# Modelling a nanobody against a Listeria SseB-domain protein

The target is the enhanced serine sensitivity protein SseB C-terminal domain-containing protein of Listeria monocytogenes, possibly a single domain of it. All structures and binding outcomes described here come from computational prediction, not measurement.

Target sequence: FLEEEMLNIKSGEQLSIGLPENVPRLLENNLITYFEKNQKINSAYLLQILRRQRDKSLLLVVDFNGGEDEFQRMVRELEMSITTEDIFEVISLDTDFSKEITEGKTPIYNKQ

Starting nanobody (VHH): EVQLVESGGGLVQAGGSLRLSCVASGITNPFKLAAWYRQPPGNERDWVATIIFGDTRYADSVKGRFTVSRDNAKNTLYLQMNSLEPEDTATYYCWDIINNIWGQGTLVTVSS

Here is the predicted structure of the unmutated complex.
């Protein structure tokens, strides 16, 4: 069962963001392995963006305890650690937008 | 300090081209969901283009003439405007939707 958040952008575009249905096990394992190595990551959510119902992008939302430069380094390291044919985007869990789209969802990683 | 600063506006002859820039500072990983708007003199602010997690959308009036793009390394959102018409005369604003920050605008004047 997917949970979706519908966003109505002023352009009239509807954007659906929710839990992905079919995440490759290798991708999930690679992500979790990276998160366990980076002490600045408190939690992470893996979401799916649906534009026009057939265009899919993966969205990672990260609760990150570091500065801008450290966040960008994390993004580069993640991109090198994974292989995916989907567009892969990373944002921080520090805005009203990112908190809204993750509310009530189960993260794929919580630091122990 | 968090801010967006537009630049690149000016006076141009009809049929000409301009490239607008919007530079973000103090924002982690900007322009994942962002837009360009314009306000013609004496009118309300109108939507121009949106970048939506790597995909793009355009208002019908600018489709095929304007291109939005992003340079993540420079924290910059661009609007390439070609085949400019007098009706394109407006103050152009960038908006980082996730971070809910607007720029101050840059004036574009297209003369016949």
């Amino acid at each position: 069962f997917l949970e979706e958040e519908m966003l109505n952008i002023k352009s009239g575009e509807q954007l659906s963001i929710g839990l992905p249905e079919n995440v490759p096990r290798l991708l999930e394992n690679n992500l979790i392995t990276y998160f366990e190595k980076n002490q600045k990551i408190n939690s992470a959510y893996l979401l799916q963006i649906l534009r026009r119902q057939r265009d899919k992008s993966l969205l990672l939302v990260v609760d990150f305890n570091g500065g801008e430069d450290e966040f960008q380094r994390m993004v580069r390291e993640l991109e090198m650690s994974i292989t995916t044919e989907d567009i892969f985007e990373v944002i921080s869990l520090d805005t009203d937008f990112s908190k809204e789209i993750t509310e009530g969802k189960t993260p794929i990683y919580n630091k122990q | 300090e968090v801010q967006l600063v537009e630049s690149g506006g000016g006076l141009v002859q009809a049929g000409g081209s301009l490239r607008l820039s919007c530079v973000a500072s103090g924002i982690t990983n900007p322009f994942k969901l962002a837009a360009w708007y314009r306000q013609p003199p004496g009118n309300e602010r109108d939507w121009v283009a949106t970048i939506i997690f790597g995909d793009t959308r355009y208002a019908d009036s600018v489709k095929g003439r304007f291109t939005v793009s992003r340079d993540n390394a420079k924290n910059t959102l661009y609007l390439q405007m070609n085949s400019l018409e007098p009706e394109d005369t407006a103050t152009y604003y960038c908006w980082d939707i996730i971070n809910n920050i607007w720029g101050q605008g840059t004036l574009v004047t297209v003369s016949s």

The starting design has no reliably predicted position on the target. Each step makes replacements in the working design, the best one so far, and is compared with it. Residues are numbered sequentially along each chain, not by an antibody scheme.

## The three CDR loops

Step 1 makes the CDR2 replacements I52K and F53L, which are predicted to diminish binding. They add a positive charge and remove an aromatic ring. The nanobody has no dependable pose before or after, so contacts cannot explain the result, and the pair is dropped.

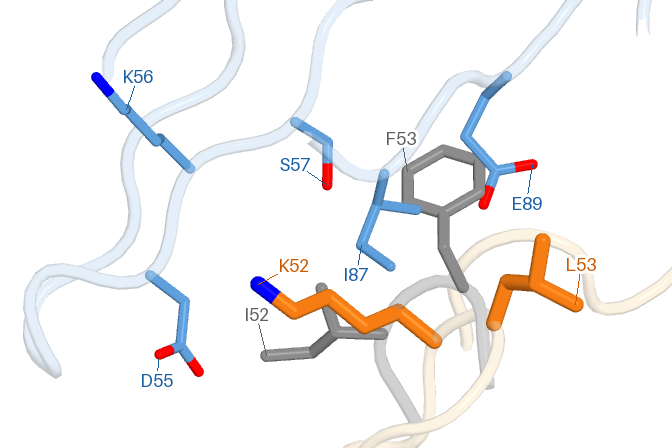
I52K and F53L near target Asp55, Ile87 and Glu89, with the old binder laid onto the new pose; old side chains are gray, new ones orange and target residues blue. The close-ups each come from a single predicted structure, whose polar contacts are dashed; some don't hold up in repeat predictions, and the text doesn't count them.

Step 2 introduces I97N and I98R in CDR3 and gives a poorer predicted binder. Two hydrophobic side chains become polar or charged, and the placement remains uncertain. Both isoleucines stay.

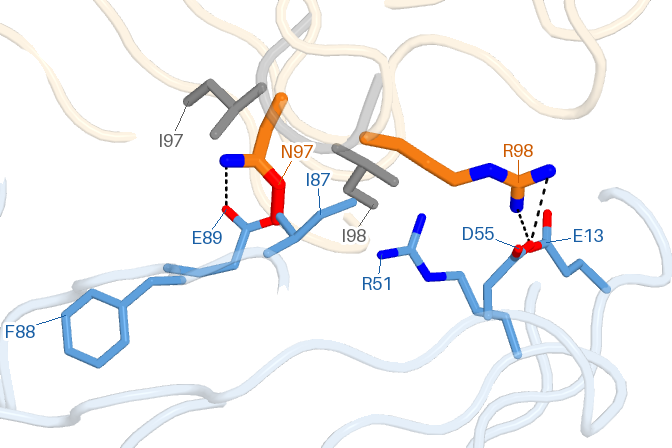
I97N and I98R near target Glu13, Arg51 and Glu89, with the old binder laid onto the new pose.

In step 3, N29Y in CDR1 and G54P in CDR2 are disfavored by the calculation. Tyrosine adds bulk and proline restricts the backbone, but there is still no settled pose in which to judge either. The starting design remains the working design.

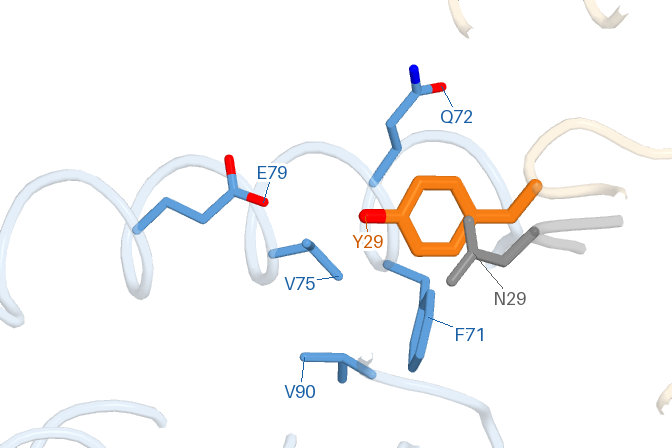
N29Y with target Phe71, Gln72, Val75 and Val90.

Step 4 combines T28K and N29H in CDR1, and the modelled interface improves greatly. A well-defined pose appears. The binder's Lys28 forms a salt bridge with target Asp94, hydrogen bonds to the backbone of target Gly66 and lies against Gly67 and Phe71. Lysine suits such a site, since its hydrocarbon stem can cover a ring while its charged tip reaches an acid.

The binder's His29 rests on target Phe71, Ile91 and Ser92, and hydrogen bonds to the serine's side chain and backbone. Both replacements enter the working design.

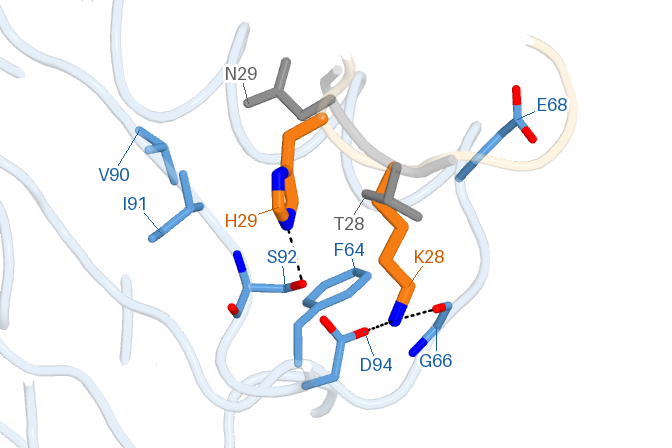
T28K and N29H with target Gly66, Ile91, Ser92 and Asp94.

## Contacts made by CDR1 and CDR2

Step 5 applies I52L and R57E in CDR2, which are expected to reduce affinity sharply. The pose shifts. The binder's Ile52 touched target Ile9 and Leu15, whereas Leu52 meets Ile49 and Arg51. Its Arg57 formed a salt bridge with target Glu13, whereas Glu57 merely rests against Arg51.

In CDR1, His29 gains contacts with target Glu68 and Gln72, but Lys28 loses those with target Gly66 and Gly67. The disturbance thus reaches well beyond the altered loop. Neither replacement is kept.

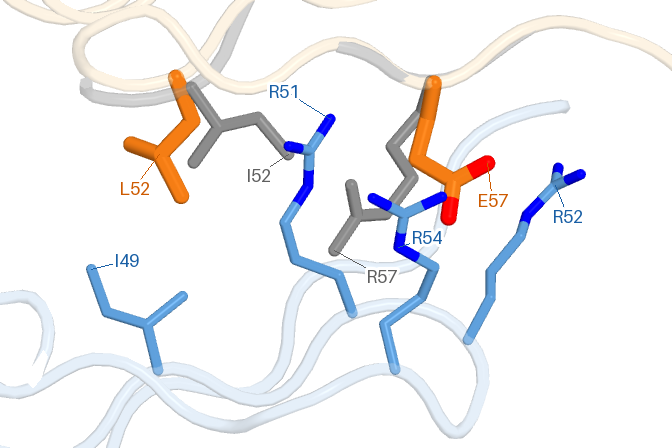
I52L and R57E near target Ile49, Arg51 and Arg54, with the old binder laid onto the new pose.

Step 6 pairs R57E with H29N, and this combination is predicted to boost binding. The binder's Glu57 gives up arginine's salt bridge with target Glu13 and forms one with target Arg51, although Glu13 is now a nearby like charge. The restored Asn29 still touches target Phe71 and hydrogen bonds to the backbone of Val90 instead of Ser92. The binder's Ile52 gains contact with target Arg51, and its Gly54 backbone bonds to target Glu89.

Both replacements are carried forward. Because position 29 is back to its starting residue, the defined pose evidently does not require histidine, which points to Lys28 as the likelier anchor in step 4.

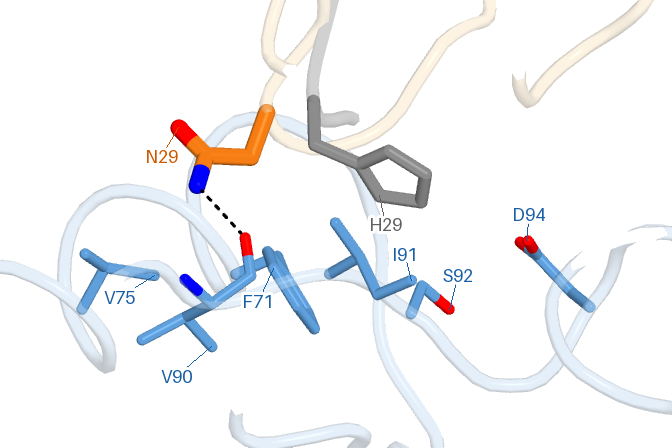
H29N with target Phe71, Val90, Ile91 and Ser92.

With N29F in CDR1 and I98D in CDR3, step 7 yields a much poorer predicted binder. The pose is no longer reliable. Phenylalanine lacks the polar group with which the binder's Asn29 can bond to the target backbone. Aspartate puts a charge where its Ile98 lay against target Ile91, Thr95 and Phe97, a largely nonpolar patch. Either could be responsible, and both are discarded.

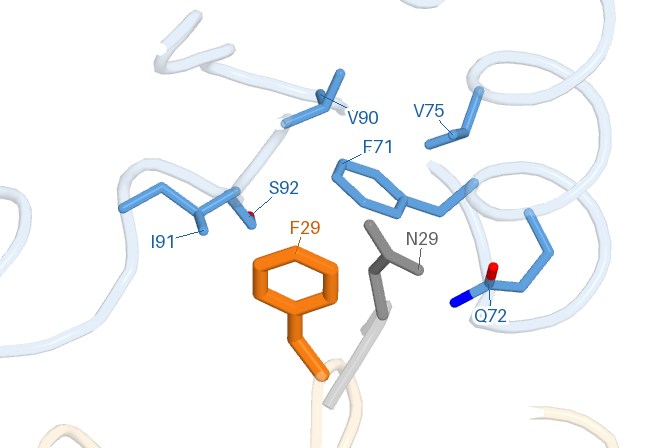
N29F with target Phe71, Gln72 and Val90.

Step 8 brings G26E in CDR1 and E57G in CDR2, a pair strongly disfavored by the calculation. Binder position 26 keeps its backbone hydrogen bond to target Glu68, while Gly57 makes no lasting contact. Losing the salt bridge to target Arg51 plausibly outweighs any relief from repulsion by Glu13, though a new acid near Glu68 may also cost something. The working design is unchanged.

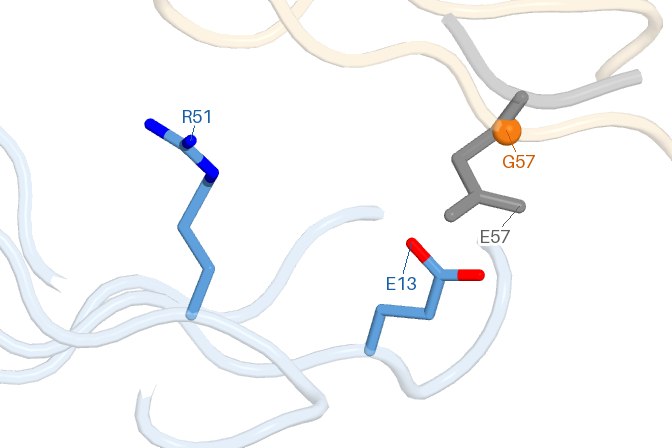
E57G with target Glu13 and Arg51.

Step 9 makes G26D in CDR1 and F53I in CDR2, and the modelled interface deteriorates severely. No dependable pose survives. The binder's Phe53 had contacted target Leu15, Ile49, Leu59, Glu89 and Phe97, a mostly hydrophobic pocket that a smaller, branched side chain may fill poorly. The aspartate again brings an acid toward target Glu68, so the cause is not isolated. The pair is set aside.

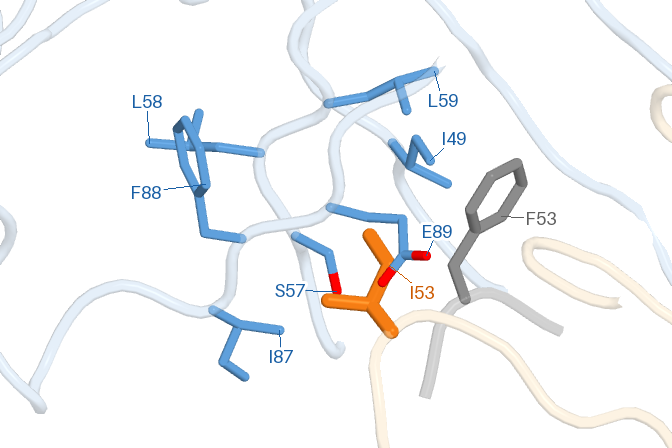
F53I with target Ile49, Leu59 and Glu89.

## CDR3 and the neighboring loops

In step 10, the CDR3 replacements I97E and N100G are expected to enhance affinity. Neither original side chain had a steady contact. The binder's Glu97 now lies against target Ile9 and hydrogen bonds to the backbone of Lys10, suggesting that a long polar side chain can reach this stretch of the target. Gly100 makes no persistent contact, so any contribution is probably indirect.

Elsewhere, the binder's Tyr37 bonds to the backbone of target Ser11 and its Asn75 to target Gln72. The binder's Phe53 leaves target Leu15 but gains a backbone hydrogen bond to Ser57. Both replacements join the working design.

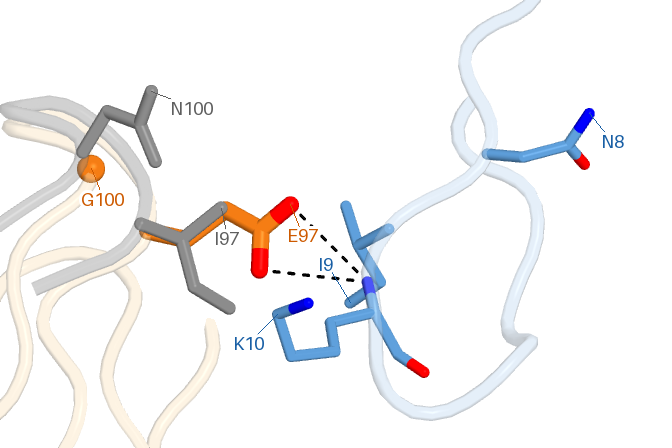
I97E and N100G with target Asn8, Ile9 and Lys10.

Step 11 introduces I52M in CDR2 and N99L in CDR3, which are predicted to diminish binding substantially. The binder's Ile52 sat against target Glu13, Leu15 and Arg51. The more flexible methionine keeps Arg51 but trades the others for Ile9. Binder position 99 only grazes target Thr95 with either side chain, while the neighboring Ile98 loses its backbone hydrogen bond to that threonine. A salt bridge appears between binder Lys32 and target Glu89 but does not compensate, and the variant is dropped.

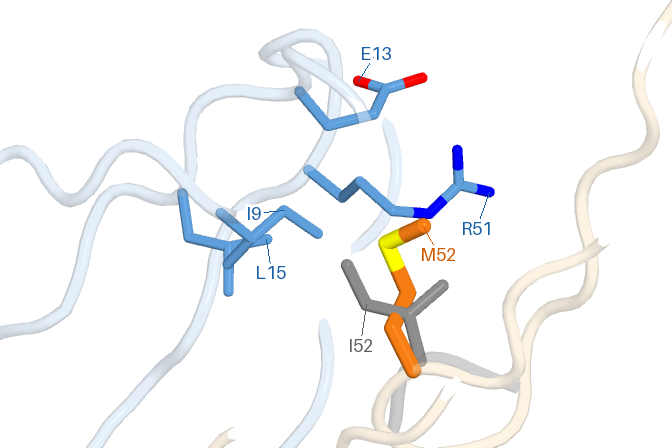
I52M with target Ile9, Glu13, Leu15 and Arg51.

Step 12 combines K28H in CDR1 with I52Q in CDR2 and produces a far poorer predicted binder. The binder's His28 keeps the bond to the target Gly66 backbone but loses the Asp94 salt bridge and the contacts with Gly67 and Glu68, as fits a shorter, mostly neutral side chain. Its Gln52 retains only target Leu15, and its Phe53 parts from target Ser57 and Phe97. Both loops appear to lose their grip, and Lys28 and Ile52 stay.

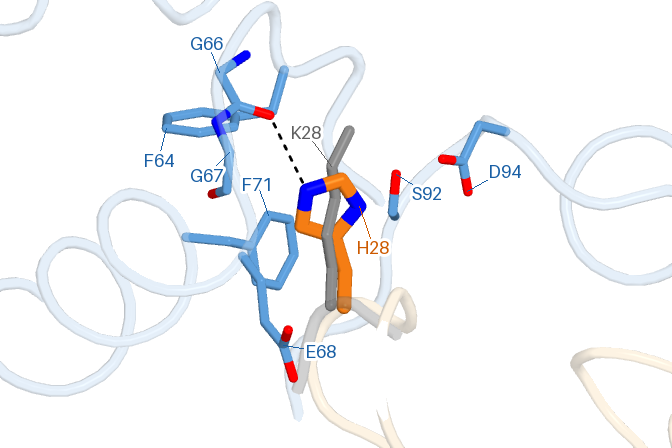
K28H with target Gly66, Phe71, Ser92 and Asp94.

## CDR1 and the adjoining surface

P30N in CDR1 and I52L in CDR2 make up step 13, in which the modelled interface deteriorates markedly. The binder's Pro30 scarcely reached target Gln72, whereas Asn30 hydrogen bonds to it. However, the adjacent Asn29 moves from target Phe71 and Val90 to Ile91 and Ser92. The binder's Leu52 keeps target Leu15 and Arg51 but loses Glu13, and its Gly54 no longer bonds to target Glu89. Neither replacement is retained.

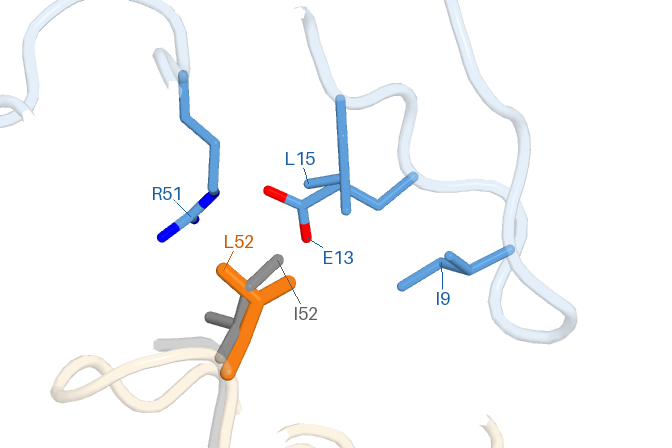
I52L with target Ile9, Glu13, Leu15 and Arg51.

Step 14 pairs P30N with T56I in CDR2 and is expected to reduce affinity greatly. Binder position 56 has no steady contact before or after. Asn30 again bonds to target Gln72, and the binder's Asn29 again loses target Phe71 and Val90. This recurrence suggests that proline holds CDR1 in a shape worth more than the added hydrogen bond. The working design stands.

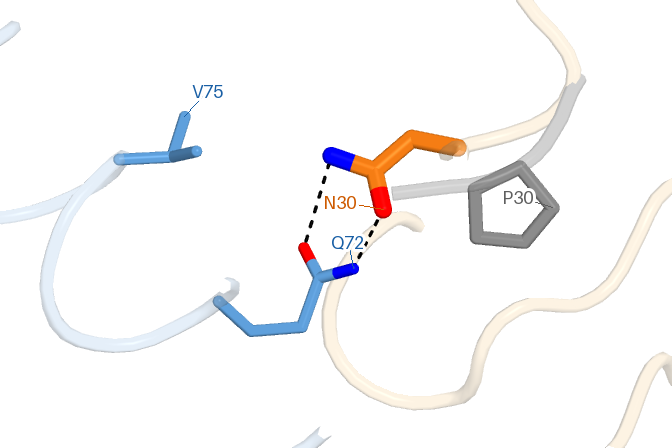
P30N with target Gln72 and Val75.

In step 15, F31L and K32P in CDR1 are disfavored by the calculation. Binder position 31 makes no lasting contact with either side chain. Lys32 lay against target Ile91, whereas Pro32 touches target Glu89. The backbone bonds from binder Gly54 to target Glu89 and from binder Ile98 to target Thr95 disappear, perhaps because a reshaped CDR1 disturbs its neighbors. The pair is not kept.

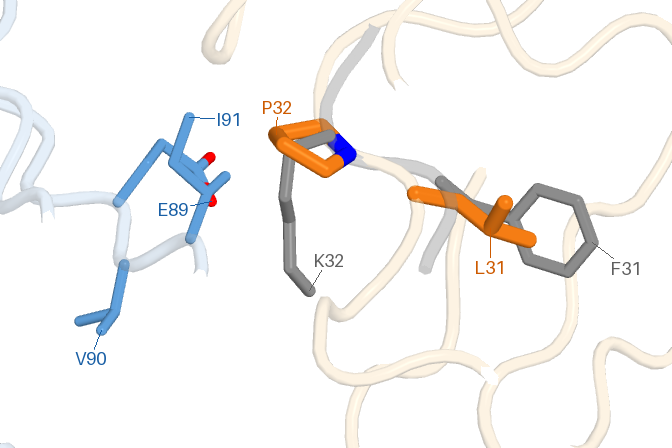
F31L and K32P with target Glu89, Val90 and Ile91.

Step 16 makes L33V in CDR1 and W95Q in CDR3, which are predicted to diminish binding sharply. The binder's Leu33 spanned target Ile9 and Phe97, but the shorter valine reaches only Ile9. Its Trp95 offered a broad ring to target Lys10, which glutamine hardly meets. The binder's Tyr37 also loses contact with that lysine, and its Phe53 with target Ser57 and Phe97. Reduced nonpolar contact is a likely cause, and both replacements are discarded.

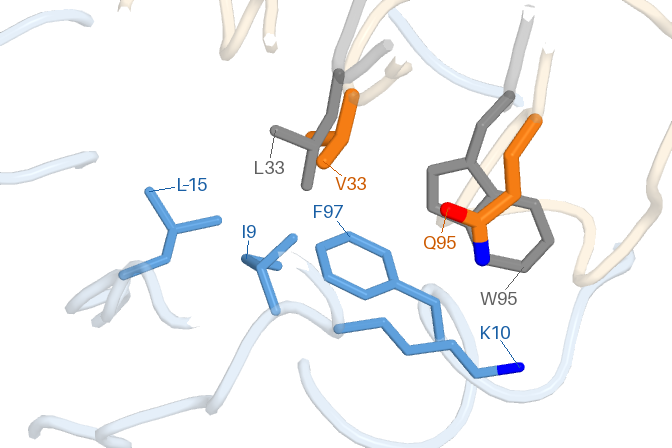
L33V and W95Q with target Ile9, Lys10, Leu15 and Phe97.

Step 17 places K32M and L33F in CDR1, and the result is strongly disfavored by the calculation. Both side chains gain contacts: the binder's Met32 adds target Glu89 to Ile91, and its Phe33 adds target Leu15 to Ile9 and Phe97. Yet the binder's Tyr37, Phe53 and Gly54 lose their hydrogen bonds to target Ser11, Ser57 and Glu89, respectively. The larger ring may prop the surfaces apart, although the methionine could share the blame. The working design is unchanged.

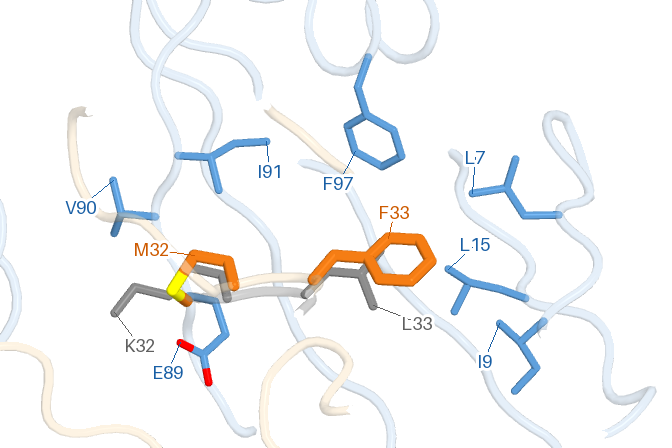
K32M and L33F with target Ile9, Leu15, Glu89, Ile91 and Phe97.

## The interface as a whole

The best design overall comes from step 10 and differs from the start by T28K, R57E, I97E and N100G. It is a far better predicted binder than the starting design, and its interface is modelled with confidence.

Final sequence: EVQLVESGGGLVQAGGSLRLSCVASGIKNPFKLAAWYRQPPGNERDWVATIIFGDTEYADSVKGRFTVSRDNAKNTLYLQMNSLEPEDTATYYCWDEINGIWGQGTLVTVSS

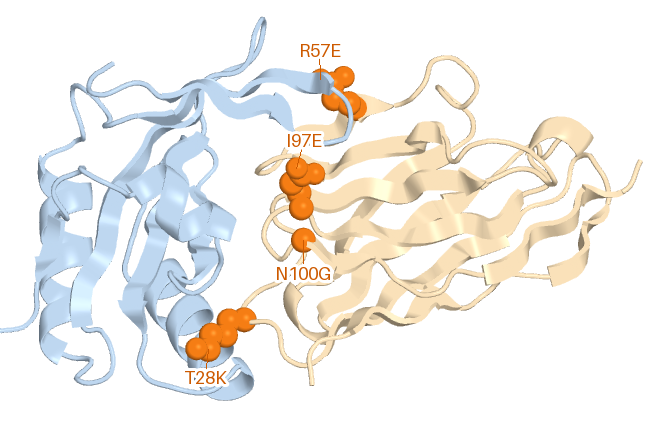
The final complex, with the target pale blue, the binder pale orange and the side chains that differ from the start as orange spheres.

The predictions favor a binder that covers the target's hydrophobic patch and pairs with the charges around it. Because replacements were always made in pairs, preferences at single positions are inferences.

On the patch, the favored side chains are nonpolar and closely fitted. The binder's aromatic Phe53 meets target Ile49, Leu59 and Phe97, its Leu33 spans target Ile9 and Phe97, and its Ile98 covers target Ile91 and Phe97. Isoleucine is preferred at binder position 52, beside target Leu15, since every variant that replaces it fares worse.

Around the patch, the predictions favor a long basic side chain at binder position 28 for target Asp94, and acids at 55 and 57 for target Arg51, with Asp55 also reaching Arg54. The binder's framework Arg70 pairs with target Glu89. A polar residue at binder position 29 can bond to the target strand spanning Val90 to Ser92, apparently supported by the binder's Pro30. Target Lys10 is met by the binder's aromatic Tyr37, Trp95 and Trp102, while its backbone bonds to binder Glu97.

The calculations argue against acids at binder position 26, charge at 98, large aromatics at 29, and either shrinking or enlarging Leu33. Added contacts are no guarantee of improvement: the salt bridge between binder Lys32 and target Glu89 appears repeatedly in much poorer predicted binders. What the predictions favor is a fit that preserves the nonpolar packing and the surrounding backbone hydrogen bonds together.